Interviewer: How does a minibinder grip a surface where tyrosines and small hydrophobic side chains lie among acidic groups that are costly to pull out of water? That is the problem at this site on a DUF7668 domain-containing protein from Gammaproteobacteria.

The target is: MIDGAESKGGEVEVPVPTVWRPTLVAIVDALVKEEELLLPKVTLQAQETWKDAQQSVRAYGANLKSLPEESWDSSVCIWYGDFWDVLIDLYTEEEGRSDIVLQVHVYEVDDGYRYEIVLVYVP

The starting binder is: GVKVDVDVDIDGVKIKIVIDGNNRLVIVKLDNGDLVMVLVRVIDDEVMVMVTVSKEKNKDKKKAKVKVIVKDKDRDKVVKEVEVGNTKVRIKIQ

This is the structural model for those sequences.
């Protein structure tokens, strides 16, 4: 079998490891509360990233809620060789599961993980 | 910095978005509720431009997604056009 060379990214989606979940929940809580992001081991892909994420949530127009446990049933991660690409399904009061996701890159480091926020968007 | 021209045609409705800057996000909400998102990121020596066109915030998925990644040294040679259904997207990077 020959894999098509035009695939854009990883092949296998797996569930989000439980060890990452407290940090990912904290990131979502910061979005819900419209707070500055001040979390250990969490970085931004670009200086503008957090402002952009907040803008995306506002443009979407629904009321984001704290991440429910059921998000882990559909949220996924994919190994990209150097990091995990993590897509977290976000929830709103109006819809339950929404069309927007939080994208985070997770890097394995010597004493745990580093979480790099990439974007909030409709994938 | 990077300059990006995006032309979007949705069922004959034409939208032009011009971005001048390295790390910009522009979101345009159309009268019918559709969202056009243009993201420009410069990371290391690469320029990434992503354009999404999404149906209203109901359960319909986006109508189009176009992503271009190019080396910064090569950016002024890039024009990409994609047509998905009744949506046409043209991206020019300078």
């Amino acid at each position: 079998m020959i894999d098509g060379a035009e695939s854009k990214g990883g092949e296998v989606e797996v569930p989000v490891p439980t060890v990452w979940r407290p940090t990912l929940v904290a990131i979502v809580d910061a979005l819900v509360k419209e707070e500055e992001l001040l979390l250990p081991k969490v970085t931004l892909q670009a200086q503008e990233t957090w402002k952009d994420a907040q803008q995306s949530v506002r443009a979407y127009g629904a009321n984001l809620k704290s991440l429910p446990e059921e998000s882990w049933d559909s949220s996924v991660c994919i190994w990209y060789g150097d990091f995990w690409d993590v897509l977290i399904d976000l929830y709103t009061e109006e819809e339950g599961r929404s069309d927007i996701v939080l994208q985070v890159h997770v890097y394995e480091v010597d004493d745990g993980y580093r979480y790099e926020i990439v974007l909030v968007y409709v994938p | 910095g990077v300059k990006v021209d995006v032309d979007v045609d949705i069922d004959g409705v034409k939208i032009k978005i011009v971005i001048d800057g390295n790390n910009r996000l522009v979101i345009v909400k159309l009268d019918n509720g559709d969202l056009v998102m243009v993201l420009v990121r410069v990371i290391d020596d690469e320029v990434m431009v992503m354009v999404t066109v999404s149906k209203e915030k109901n359960k319909d998925k986006k109508k189009a997604k176009v992503k271009v990644i190019v080396k910064d040294k090569d950016r002024d040679k890039v024009v990409k056009e994609v047509e998905v259904g009744n949506t046409k997207v043209r991206i020019k990077i300078q």

Designer: Every structure and outcome here comes from computation, and none has been checked by experiment. Swapped residues are the binder's, and the partners they touch are the target's. Each candidate is compared with the working design, the best so far.

Interviewer: Take M50→L + S54→W. Both sit on strand 5, M50 against the target's Y121 and S54 against V122.

Designer: Predicted affinity increases greatly, making this the working design. L50 keeps Y121, while W54 spans S56, Y60, Y121 and V122. The binder shifts, adding contacts with the target's A46, Q55 and A59. The broad indole probably covers surface that serine cannot, though either swap may contribute.

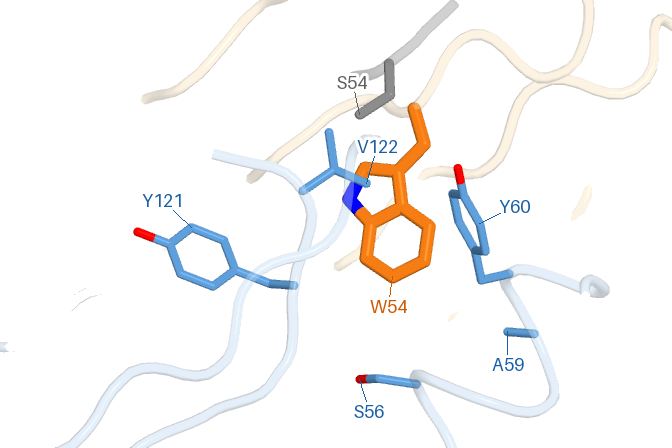
S54→W, with the old side chain gray, the new one orange, and target residues including Y60, Y121 and V122 blue. Here and below, any dashes link polar atoms that lie close in one sampled model; some don't hold up in repeat predictions, and the text doesn't count them.

Interviewer: What about T52→H + E81→D + T87→I? Only T52, on strand 5, has a steady partner, Y121.

Designer: It scores far below the working design, with no reliable binding arrangement predicted. Histidine may crowd the tyrosine, or the other swaps may disturb their strands.

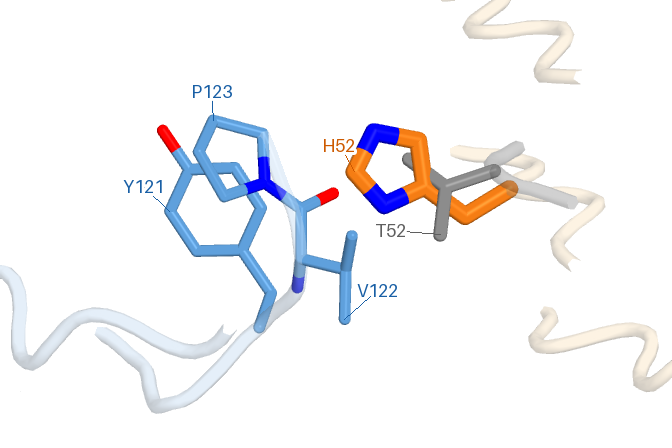
T52→H beside target Y121, V122 and P123.

Interviewer: In N23→D + I27→V + R41→K, N23 touches A46, and I27 meets the helical Q55 and A59. R41, on strand 4, touches A46, hydrogen-bonds to T49 and forms a salt bridge with D52.

Designer: That set is expected to hurt badly, leaving the binder's placement uncertain. Lysine keeps the charge but may not reach both polar partners as arginine's forked tip does, and aspartate brings negative charge toward an acidic helix.

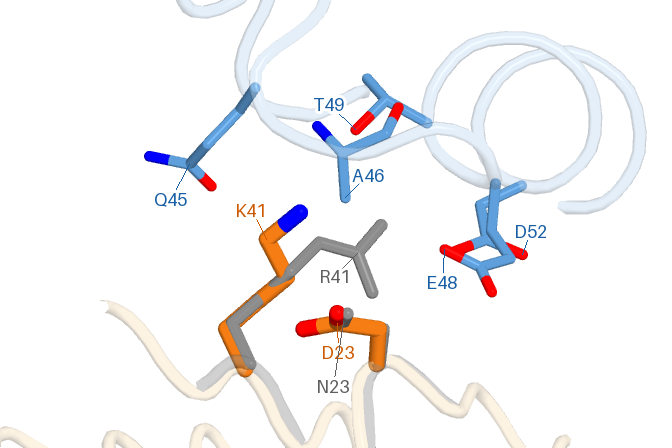
R41→K and N23→D, overlaid on the earlier pose, near target A46, E48, T49 and D52.

Interviewer: And R41→E + I69→L? R41 has those same partners, while I69, on strand 6, has no regular one.

Designer: Predicted affinity decreases sharply, and no convincing complex emerges. Glutamate would face the target's D52, plausibly turning attraction into repulsion.

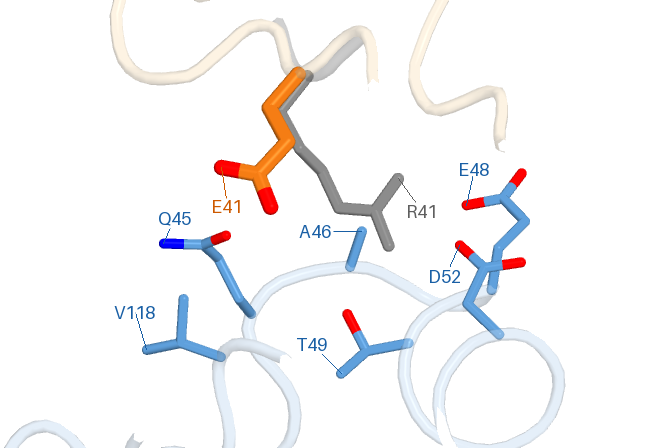
R41→E, overlaid on the earlier pose, near target T49 and D52.

Interviewer: L25→T + K59→R changes a strand 3 leucine resting on D52 and Q55, and a loop lysine without lasting contact.

Designer: The pair is predicted to be strongly deleterious, with the docking unresolved. Short, polar threonine probably covers the target's helix less well.

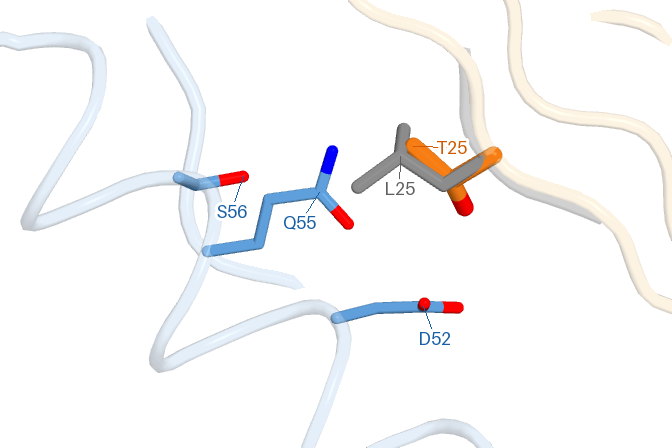
L25→T, overlaid on the earlier pose, near target D52, Q55 and S56.

Interviewer: I27→L + K59→R pairs that loop swap with one on strand 3, where I27 meets Q55 and A59.

Designer: This scores above the working design, and both swaps carry forward. L27 keeps the same partners, and R59 finds no steady one. Leucine's shape may suit the helix, but the contacts don't explain the gain.

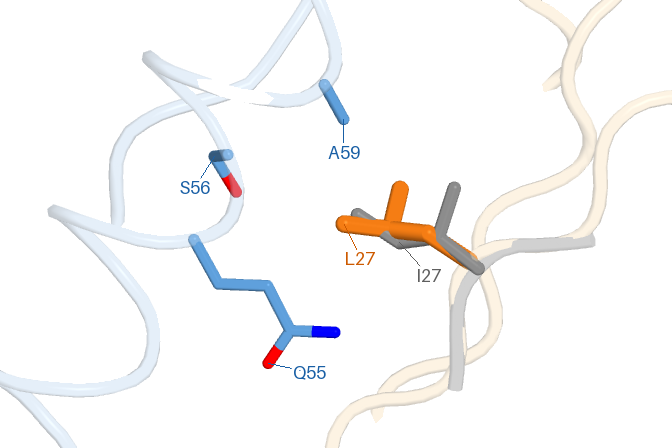
I27→L beside target Q55, S56 and A59.

Interviewer: How about N23→H + L39→I + L50→F? The old residues touch A46, L119 and Y121, respectively.

Designer: It scores far lower and cannot be placed reliably. Two bulky rings and a relocated branch may spoil a close fit, though no single swap can be blamed.

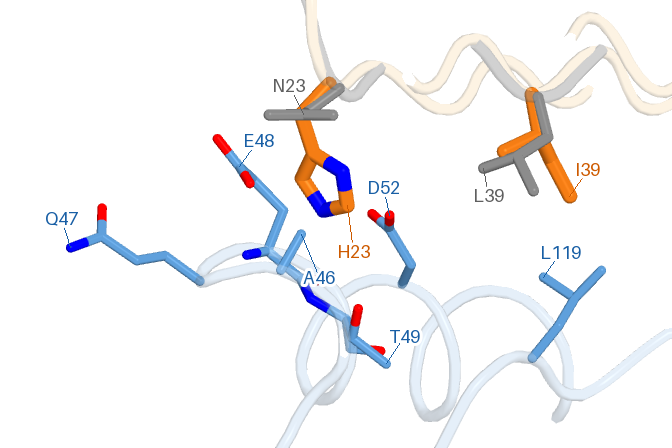
N23→H and L39→I, overlaid on the earlier pose, near target A46 and L119.

Interviewer: Consider E46→I + K63→Y + I69→L. E46 grazes M1 and I2, K63 brushes P123, and I69 has no stable partner.

Designer: These are expected to hurt considerably, and the complex is undefined. Such faint contacts hardly explain that, although replacing two charged residues could affect the binder itself.

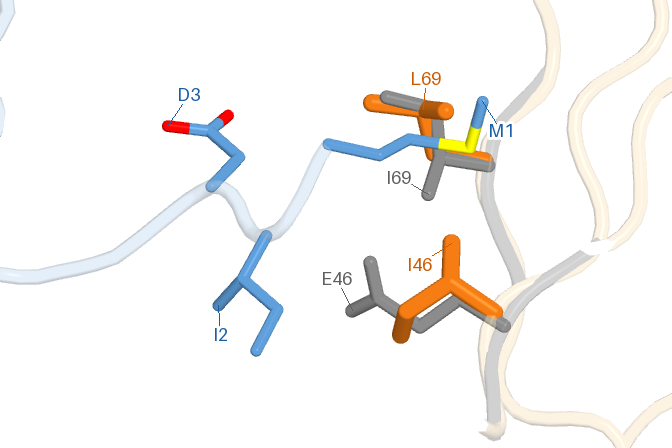
I69→L and E46→I, overlaid on the earlier pose, near target M1, I2 and D3.

Interviewer: What of N23→K + I69→F, with N23 against A46 and I69 still unengaged?

Designer: Predicted affinity decreases steeply, without a dependable pose. Every candidate altering N23 has fared poorly, which may reflect a close fit there, but each carries other swaps.

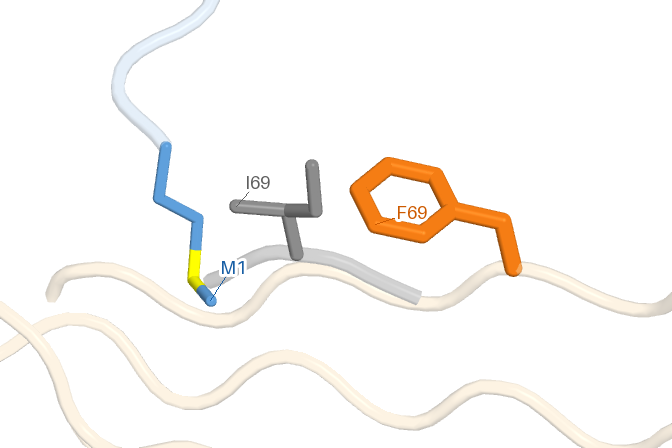
I69→F, overlaid on the earlier pose, near target M1.

Interviewer: L27→I + E56→R restores isoleucine opposite Q55 and A59, and replaces a loop glutamate lacking steady contacts.

Designer: It is predicted to be roughly neutral, so the working design stands. I27 keeps both partners, while R56 lies against Y60 and hydrogen-bonds to its backbone. A gain there might offset a loss at position 27, or both effects may be small.

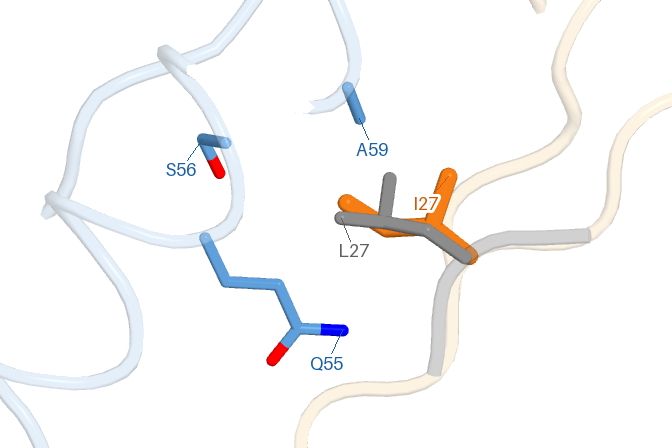
L27→I beside target Q55, S56 and A59.

Interviewer: On strand 5, M48 touches M1 and T52 touches Y121. What does M48→V + T52→M do?

Designer: It scores far below the working design, with no trustworthy placement. Methionine, like histidine, may be too large at position 52, and valine may fall short of the target's N-terminus.

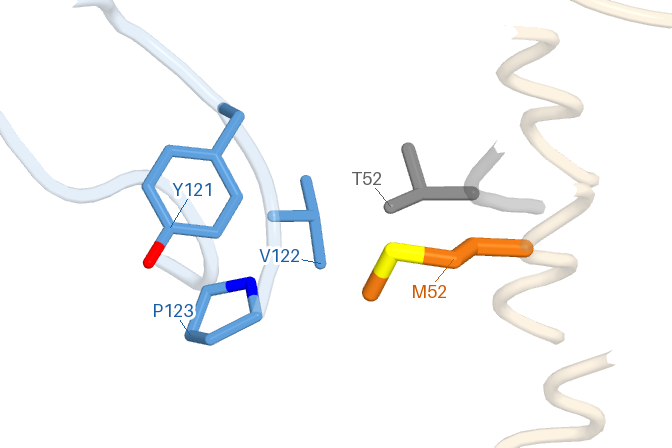
T52→M beside target Y121, V122 and P123.

Interviewer: And W54→M + R59→K? W54 covers S56, Y60, Y121 and V122, while R59 holds nothing steadily.

Designer: That is predicted to be highly deleterious, and the binding mode becomes unclear. Flexible methionine probably cannot replace a flat ring spanning two tyrosines.

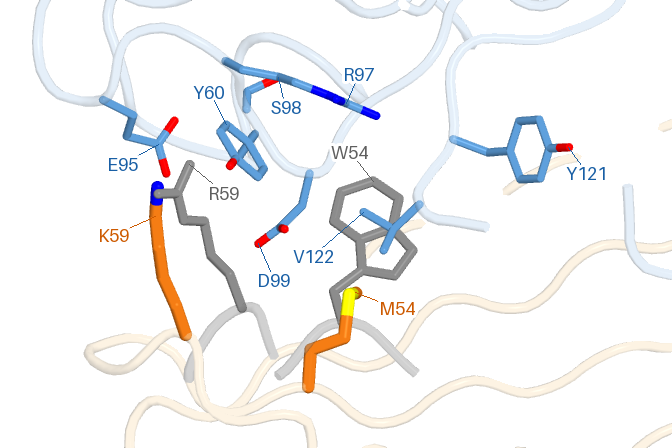
W54→M and R59→K near target Y60, E95, D99 and Y121.

Interviewer: In L35→V + E56→R + R59→K, L35 on strand 4 rests on A59, and neither loop residue has a consistent partner.

Designer: Predicted affinity increases, and all three join the working design. V35 only skims A59. R56 lies against Y60, hydrogen-bonds to its backbone and side chain, and forms a salt bridge with E95, while K59 pairs with E95 and D99. Elsewhere, the binder's I43 gains I2 and its L25 loses Q55. Matching the acidic patch likely helps, though the swaps share the credit.

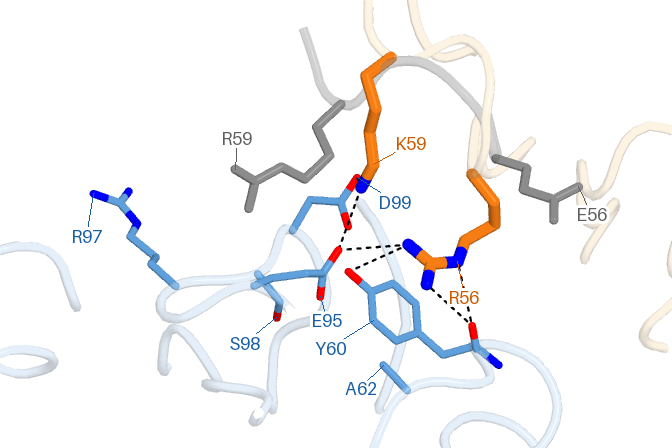
E56→R and R59→K near target Y60, E95 and D99.

Interviewer: What about K63→Y + K67→H? Loop residue K63 now pairs with D99 and touches V122, while K67, on strand 6, pairs with D3 and touches E6.

Designer: Together they are expected to hurt greatly. Neither replacement keeps a steady contact, and the binder's R56 loses a hydrogen bond to Y60. Losing two salt bridges is the likely cost.

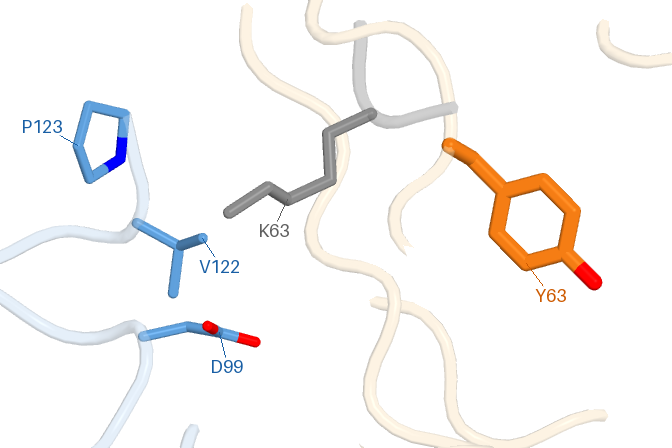
K63→Y beside target D99, V122 and P123.

Interviewer: For D44→Q + E46→D + K67→V, D44 brushes M1, E46 touches I2, and K67 has D3 and E6.

Designer: This scores below the working design. Q44 hydrogen-bonds to M1's backbone, D46 retains I2 and V67 retains E6. However, the D3 salt bridge disappears, as does a hydrogen bond from the binder's R56 to Y60, and those losses probably outweigh the gain.

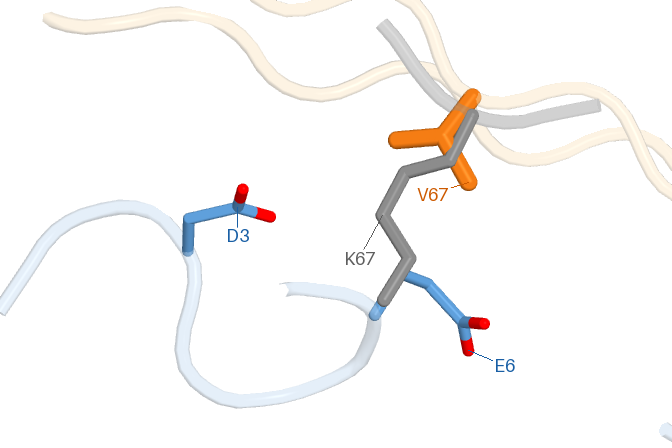
K67→V beside target D3 and E6.

Interviewer: How does I43→D + T52→F fare? I43, on strand 4, lies against I2 and Q45, and T52 against Y121.

Designer: Predicted affinity decreases markedly, with no settled complex. Aspartate may put charge into a hydrophobic contact, and phenylalanine may overfill position 52.

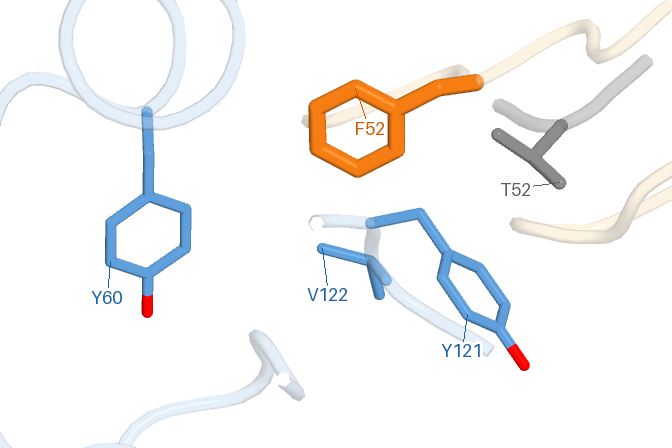
T52→F beside target Y60, Y121 and V122.

Interviewer: And V35→I + K80→T? V35 skims A59, and K80, on strand 7, has no regular partner.

Designer: The pair is predicted to be deleterious. I35 meets A59 more fully, but the binder's I43 and M48 lose I2, and its K63 loses V122. The added bulk may tilt the binder, though the other swap could matter too.

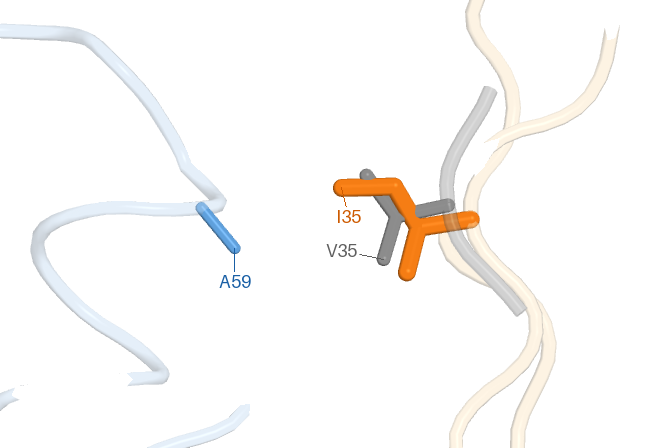
V35→I beside target A59.

Interviewer: Which design comes out best overall?

Designer: The one carrying I27→L + L35→V + M50→L + S54→W + E56→R, with position 59 back to lysine. It scores far above the start, with a confidently predicted interface.

Its sequence is: GVKVDVDVDIDGVKIKIVIDGNNRLVLVKLDNGDVVMVLVRVIDDEVMVLVTVWKRKNKDKKKAKVKVIVKDKDRDKVVKEVEVGNTKVRIKIQ

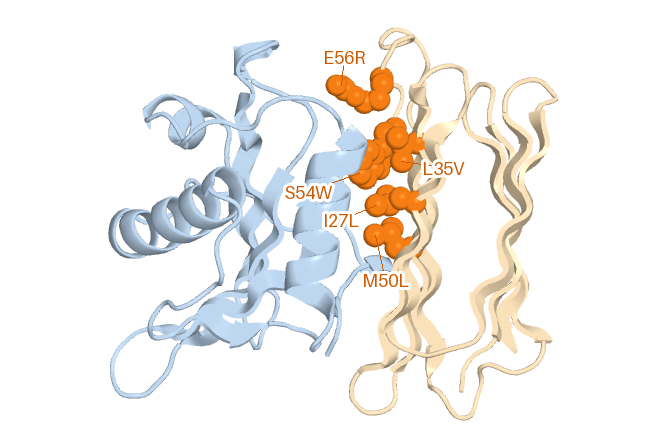
The whole final complex, with the target pale blue, the binder pale orange, and side chains that differ from the start as orange spheres.

Interviewer: So what does this target want from a binder?

Designer: The predictions favor a largely hydrophobic sheet face. The binder's broad, aromatic W54 spans Y60 and Y121, its M37, L50 and compact T52 also meet Y121, and its L39 covers L119. Its L25, L27 and small V35 face the target's helix, while its I43 and M48 cover I2.

Around that face, they favor positive side chains reaching the target's acids: R41 to D52, R56 to E95, K59 to E95 and D99, K63 to D99, and K67 to D3. They argue against acids at binder positions 41 and 43, extra bulk at 52, smaller residues at 25 and 54, and removing the paired lysines. Because the swaps come in groups, each of these preferences remains an inference.